Target, the melibiose operon regulator of Photobacterium profundum (possibly a single domain): MRIAVKELNDKVGIKNVDHSANNIMSEVLLYISRNFRSNIKTRDIAEHLGLSPNYVTNIFTKNLGITIRQYILNLRVSYAKTLLIDTSLNITEIIYLSGFFSKNSFYLDFNHIAGCSPKDYSKSGFVVKLY

Starting nanobody, numbered sequentially along the chain: QVQLVETGGGSVQAGDSLTLSCAASERLSDDTDVGWYRQVPGKEREPVAALWPRKGKPNYADSVEGRFTISRDNAKNTMYLRMSSLKPEDTAVYYCAAYSIDFRRGTRSYWGQGTQVTVSS

The target site combined a loop (Arg37 to Asn39), a helical stretch (Thr82 to Leu97) and nearby Phe101. The starting nanobody met the loop mainly with CDR2 and the helical stretch mainly with CDR3. All structures and binding changes here came from computation, and none was measured in the lab.

Round 1 tried N59R in CDR2. Asn59 hydrogen-bonded to the target backbone at Arg37 and Asn39 and lay against target Ser38 and Phe101. Were the edit adopted, the target was predicted to be held far more weakly. No reliable pose emerged to show why, and the starting sequence remained the working design.

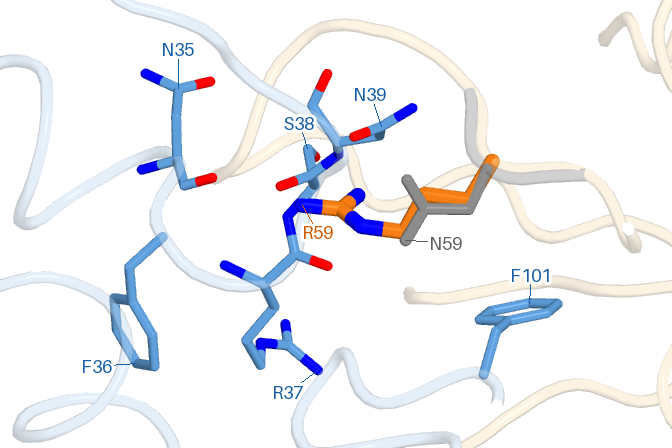
N59R laid onto the earlier pose near target Arg37, Ser38, Asn39 and Phe101, with the old side chain gray, the new one orange and target residues blue. These views use one predicted model apiece and draw its polar contacts as dashes; the discussion ignores those that don't recur across predictions.

Round 2 tried A50K in CDR2, where alanine rested on target Phe101. The edit was predicted to be highly detrimental to binding. The variant could not be placed with confidence; a long, charged side chain probably fitted this aromatic contact poorly.

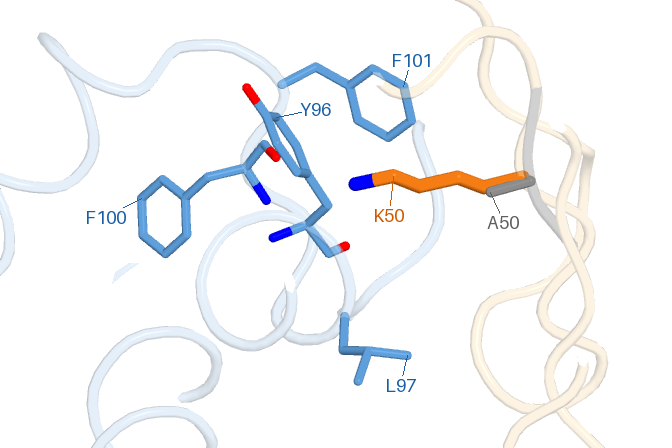
A50K laid onto the earlier pose beside target Tyr96, Leu97 and Phe101.

Round 3 tried K55A at a CDR2 lysine with no consistent target contact. It was a large predicted improvement for binding and entered the working design. Ala55 packed on target Asn35, and binder Trp52 and Asn59 gained hydrogen bonds to target Ser38 and the Gly99 backbone, respectively, though some packing on target Tyr96 and Leu97 was lost. The smaller residue may have let CDR2 settle more closely.

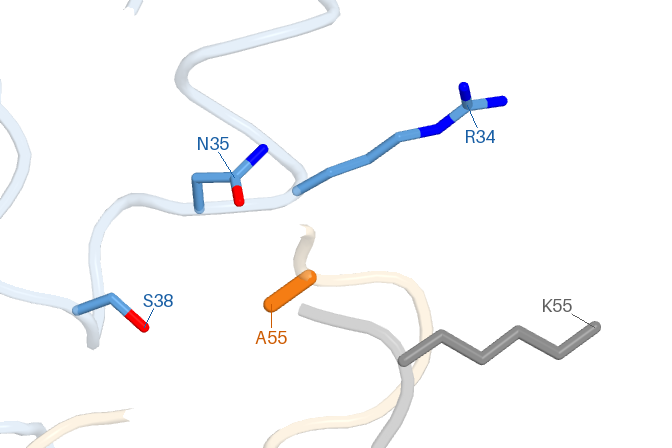
K55A near target Arg34, Asn35 and Ser38, with the old binder laid onto the new pose.

Round 4 tried D33K in CDR1. Asp33 formed a salt bridge with target Arg37 and touched target Leu97. The predicted call was sharply reduced binding. There was no dependable pose, but replacing the arginine's acidic partner with a like charge was a plausible cause.

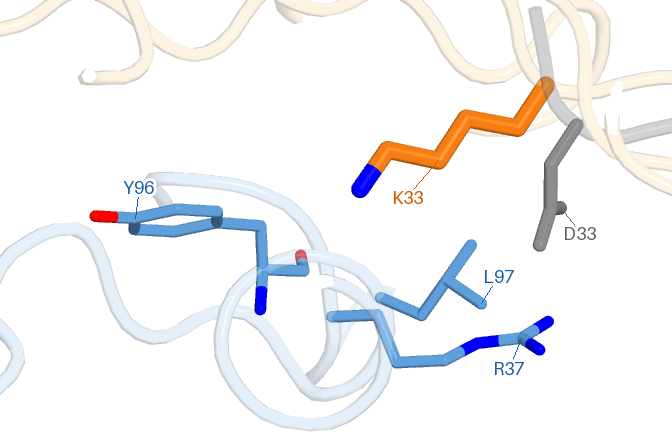
D33K near target Arg37, Tyr96 and Leu97.

Round 5 tried G56D/N59G in CDR2. The Gly56 backbone hydrogen-bonded to target Asn35, while Asn59 bonded to the target backbone at Arg37 and Gly99. In the computational screen the pair strengthened binding, and both edits were carried forward. Asp56 kept the backbone bond, packed on target Tyr31 and hydrogen-bonded to target His48. Gly59 only grazed the target, but binder Gly35 and Ala49 gained backbone bonds to target Tyr96. Either edit could have driven the gain.

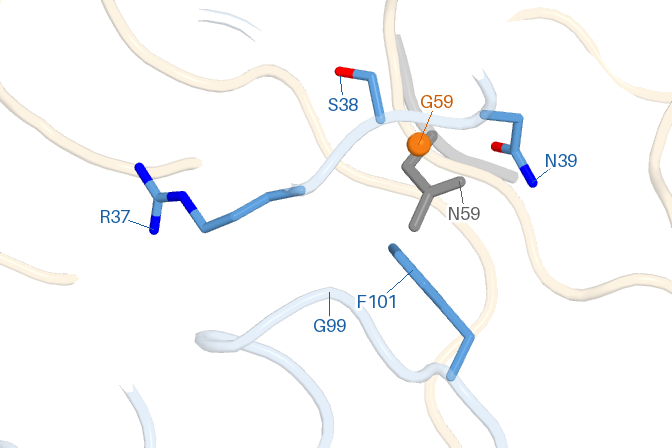
N59G beside target Arg37 to Asn39, Gly99 and Phe101.

Round 6 tried R54M/G59L in CDR2. Arg54 brushed target Arg34, and Gly59 brushed the target loop and Phe101. With these edits, the modelled hold on the target was much weaker. Met54 packed on target Arg34 and Leu59 on target Ser38 and Phe101, but the binder framework lost packing on target Tyr96 and Phe101. The new contacts may have come at the cost of the wider fit.

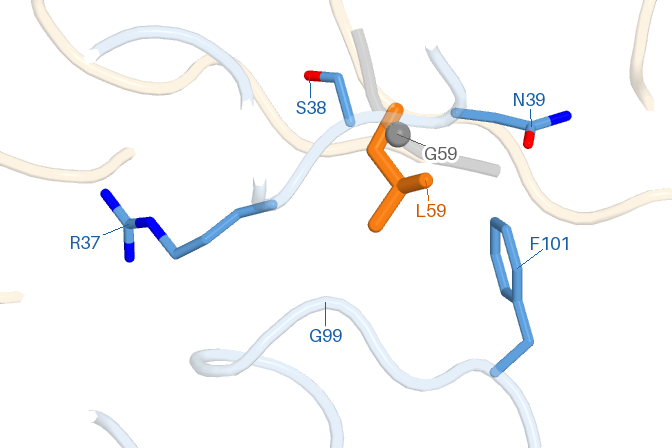
G59L beside target Ser38, Gly99 and Phe101.

Round 7 tried P58A at a CDR2 proline that scarcely touched target Ser38 and Asn39. It was predicted to be very harmful to binding and gave no trustworthy pose. Such light contact did not explain the loss; the proline's rigid backbone may have helped shape CDR2.

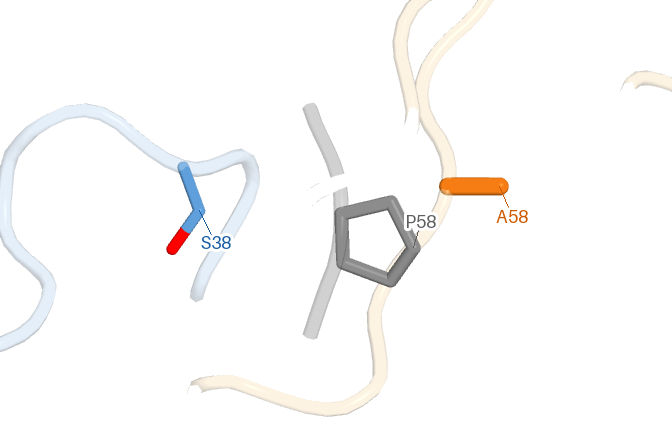
P58A beside target Ser38.

Round 8 tried A55L/P58N. Ala55 sat on target Asn35, and Pro58 lightly met target Ser38 and Asn39. The pair was a major predicted setback, again without a reliable pose. Losing the proline could have been enough, so the effect of leucine stayed unknown.

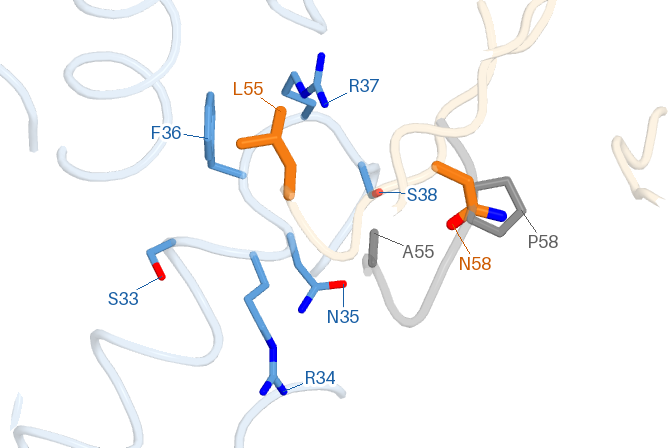
A55L/P58N laid onto the earlier pose along target Ser33 to Ser38.

Round 9 tried D56S/G59R. Asp56 contacted target Tyr31, Asn35 and His48, while Gly59 made little contact. The predicted call was essentially unchanged binding, and the working design stood. Ser56 bonded to target Asn35 but gave up Tyr31 and His48. Arg59 hydrogen-bonded to the target backbone at Arg37 and Gly99 and packed on target Phe101, although it approached the like charge of target Arg76. Gains and losses may have cancelled.

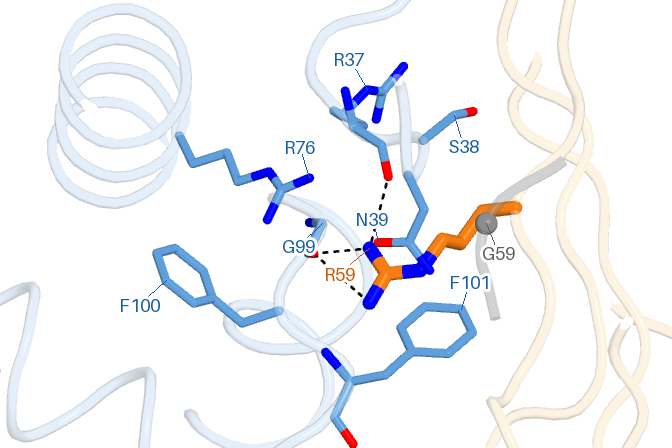
G59R among target Arg37, Asn39, Arg76, Gly99 and Phe101.

Round 10 tried G35L/G59R. Gly35, in CDR1, made a backbone hydrogen bond to target Tyr96, and Gly59 skimmed the target loop. The pair was predicted to strengthen binding and joined the working design. Leu35 traded the backbone bond for hydrophobic packing on target Leu97. Arg59 repeated its round 9 contacts and added a hydrogen bond to target Asn39. Both plausibly helped, though neither was isolated. Arginine had fared badly here in round 1, so its effect apparently depended on the surrounding sequence.

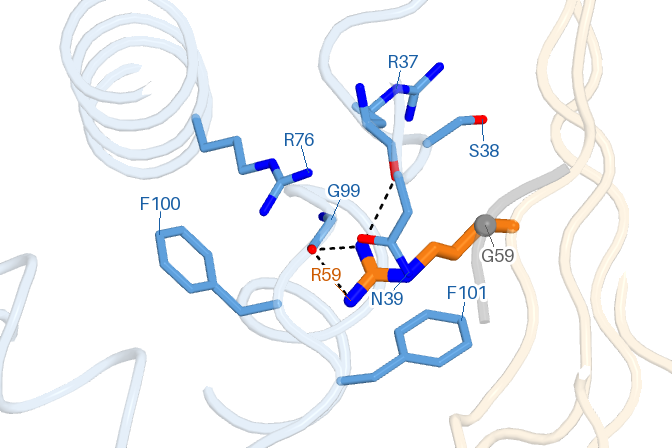
G59R with target Arg37 to Asn39, Arg76, Gly99 and Phe101.

Round 11 tried D33G/T107S. Asp33 paired with target Arg37, and Thr107 in CDR3 packed on target Thr87 and Leu89. Had these been adopted, the predicted grip would have been far weaker. Gly33 made no lasting contact, Ser107 reached only Thr87, and binder Leu35 lost target Leu97. The missing salt bridge was a likely contributor, alongside the reduced packing.

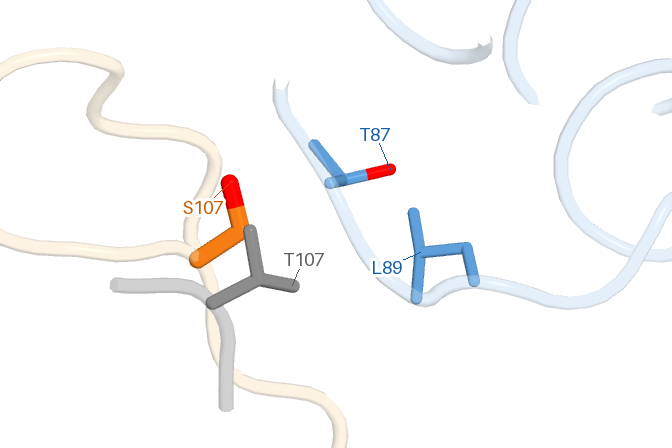
T107S beside target Thr87 and Leu89.

Round 12 tried D56E. Asp56 now packed on target Tyr31 and bonded through its backbone to target Asn35. The edit was predicted to be about neutral for binding and was not kept. Glu56 retained both contacts and added a hydrogen bond to Tyr31, suggesting that either acid length fitted.

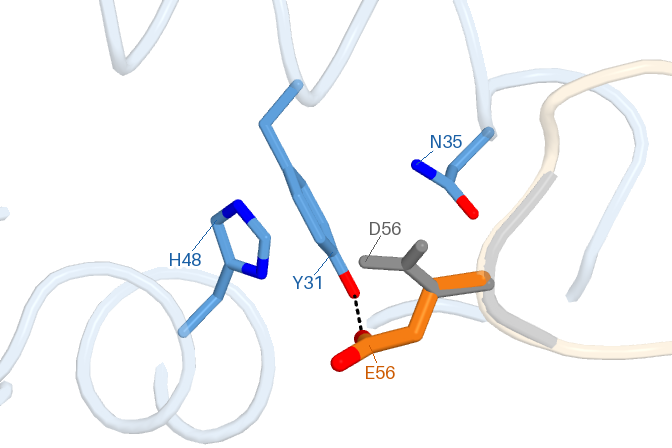
D56E near target Tyr31, Asn35 and His48.

Round 13 tried W52R/T107N. Trp52 in CDR2 packed on target Arg37 and Leu97 and hydrogen-bonded to the target loop, while Thr107 touched target Thr87 and Leu89. The pair was a severe predicted setback, with no credible pose. Swapping an aromatic ring for a positive charge beside target Arg37 may have hurt, though the two edits could not be separated.

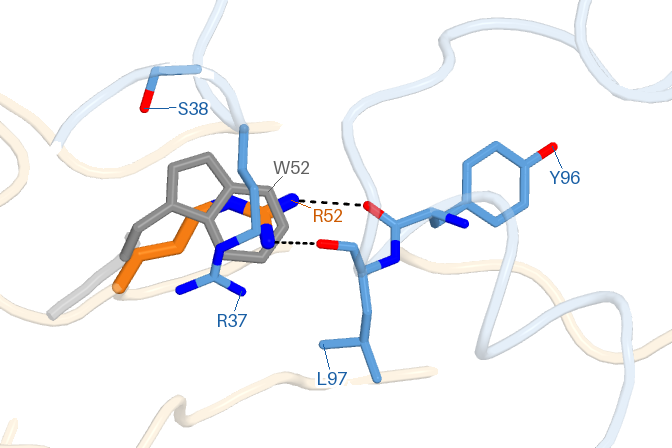
W52R near target Arg37, Ser38, Tyr96 and Leu97.

Round 14 tried Y99P in CDR3. Tyr99 lay across target Leu89, Glu93 and Leu97 and hydrogen-bonded to Glu93. The predicted call was reduced binding. Pro99 kept only Leu97, and a new bond from binder Ser109 to target Glu93 apparently did not make up for the lost ring and hydroxyl.

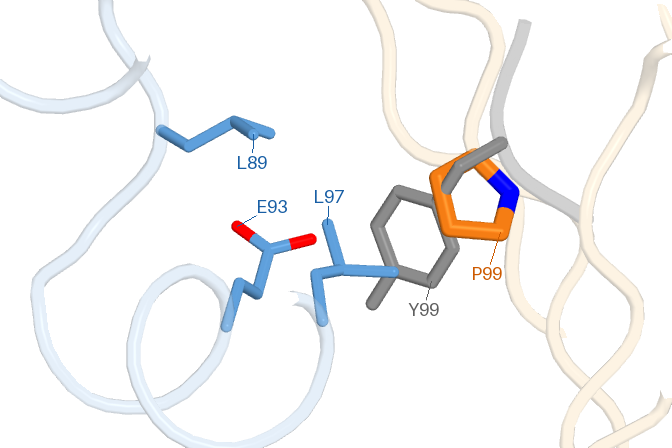
Y99P beside target Leu89, Glu93 and Leu97.

Round 15 tried W52Q, at the tryptophan spanning target Arg37, Ser38 and Leu97. In the screen, it was predicted to weaken binding greatly. Gln52 preserved the hydrogen bonds to the target loop, but both it and binder Leu35 lost contact with target Leu97. This suggested that tryptophan's broad hydrophobic face mattered beyond its hydrogen bonding.

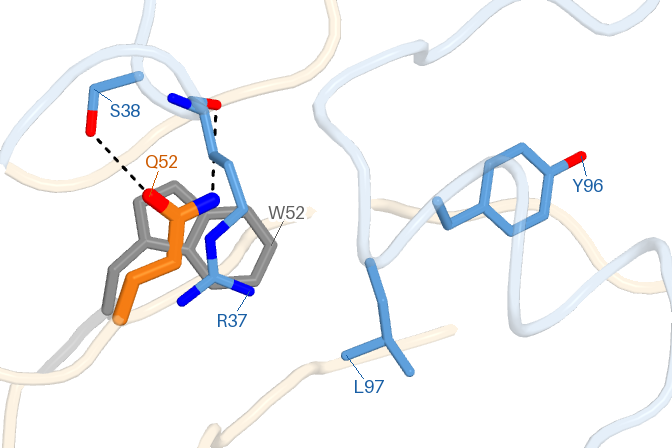
W52Q near target Arg37, Ser38, Tyr96 and Leu97.

Round 16 tried K57N/P58I in CDR2. Lys57 formed a salt bridge with target Asp44 and backbone bonds to target Asn35 and Ser38, while Pro58 grazed Ser38. With this pair, the target was expected to be held much more loosely. Both new residues hydrogen-bonded to target Ser38, but the salt bridge vanished and binder Asp56 lost target Tyr31 and Asn35. The lost charge, the lost proline or both could have unsettled CDR2.

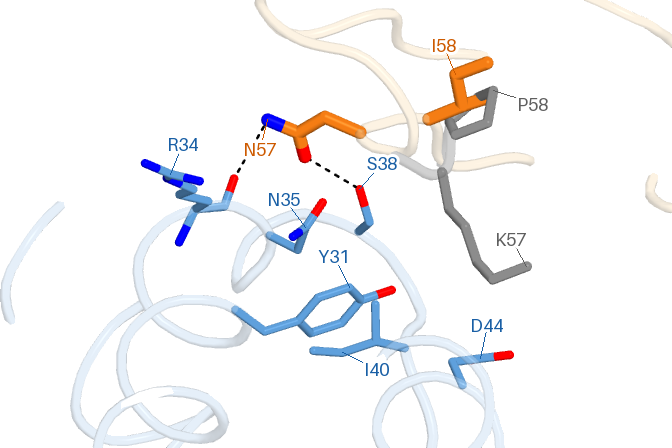
K57N/P58I near target Tyr31, Arg34, Asn35, Ser38 and Asp44.

Round 17 tried D33L, at the aspartate contacting target Arg37 and Leu97. It was predicted to be strongly detrimental to binding. Leu33 still packed on Leu97, but the salt bridge disappeared, as did binder Trp52's hydrogen bonds to the target loop. Together with the lysine and glycine variants, this pointed to the negative charge as the important feature.

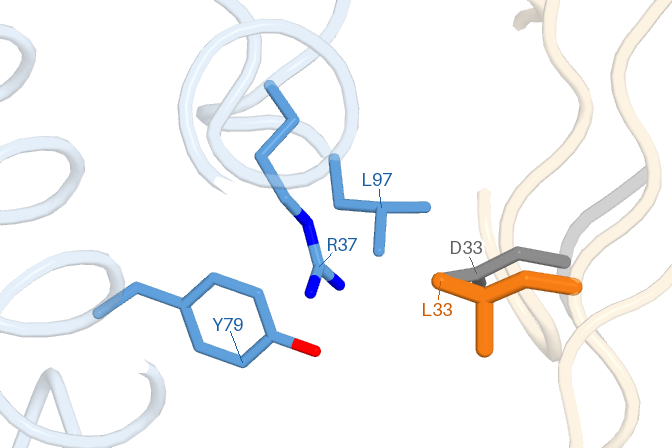
D33L near target Arg37, Tyr79 and Leu97.

Round 18 tried R59F/T107A. Arg59 hydrogen-bonded to target Arg37, Asn39 and Gly99, and Thr107 packed on target Thr87 and Leu89. The pair was a predicted setback for binding. Ala107 kept both contacts, whereas Phe59 packed on target Phe101 and made a backbone bond to target Ser38 but lost arginine's hydrogen bonds. That loss was the more visible explanation, though it was not tested alone.

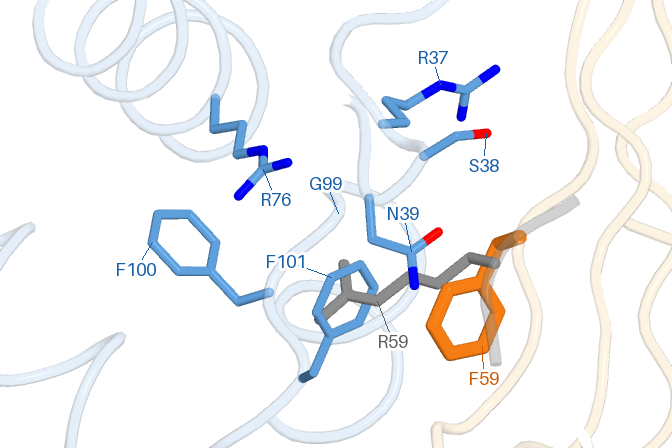
R59F among target Arg37 to Asn39, Arg76, Gly99 and Phe101.

The best design was the one from round 10, carrying G35L/K55A/G56D/N59R relative to the start. It had a confidently modelled interface and was predicted to bind far better than the starting nanobody.

Final sequence: QVQLVETGGGSVQAGDSLTLSCAASERLSDDTDVLWYRQVPGKEREPVAALWPRADKPRYADSVEGRFTISRDNAKNTMYLRMSSLKPEDTAVYYCAAYSIDFRRGTRSYWGQGTQVTVSS

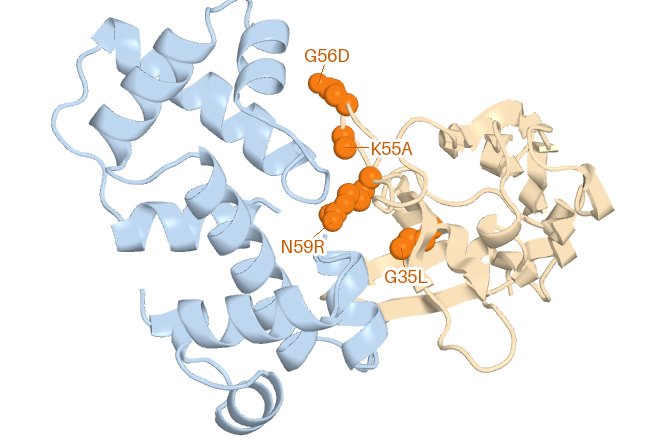
The whole final complex, with the target pale blue, the binder pale orange and side chains that differ from the start shown as orange spheres.

Overall, the predictions favored a binder that gripped the target's Arg37 loop and covered its Leu97. The clearest preferences were an acid at binder position 33 facing target Arg37, tryptophan at 52 spanning target Arg37 and Leu97, and tyrosine at 99 reaching target Leu89 and Glu93. In CDR2 they favored alanine over lysine at 55 and proline at 58, with either acid acceptable at 56. Leu35 on target Leu97, Arg59 along the target backbone and Lys57 opposite target Asp44 were supported only by paired edits, and Arg59 depended on context. The changes to avoid were removing the charge at 33, replacing the aromatics at 52 or 99, losing Pro58, and placing lysine at 50 against target Phe101.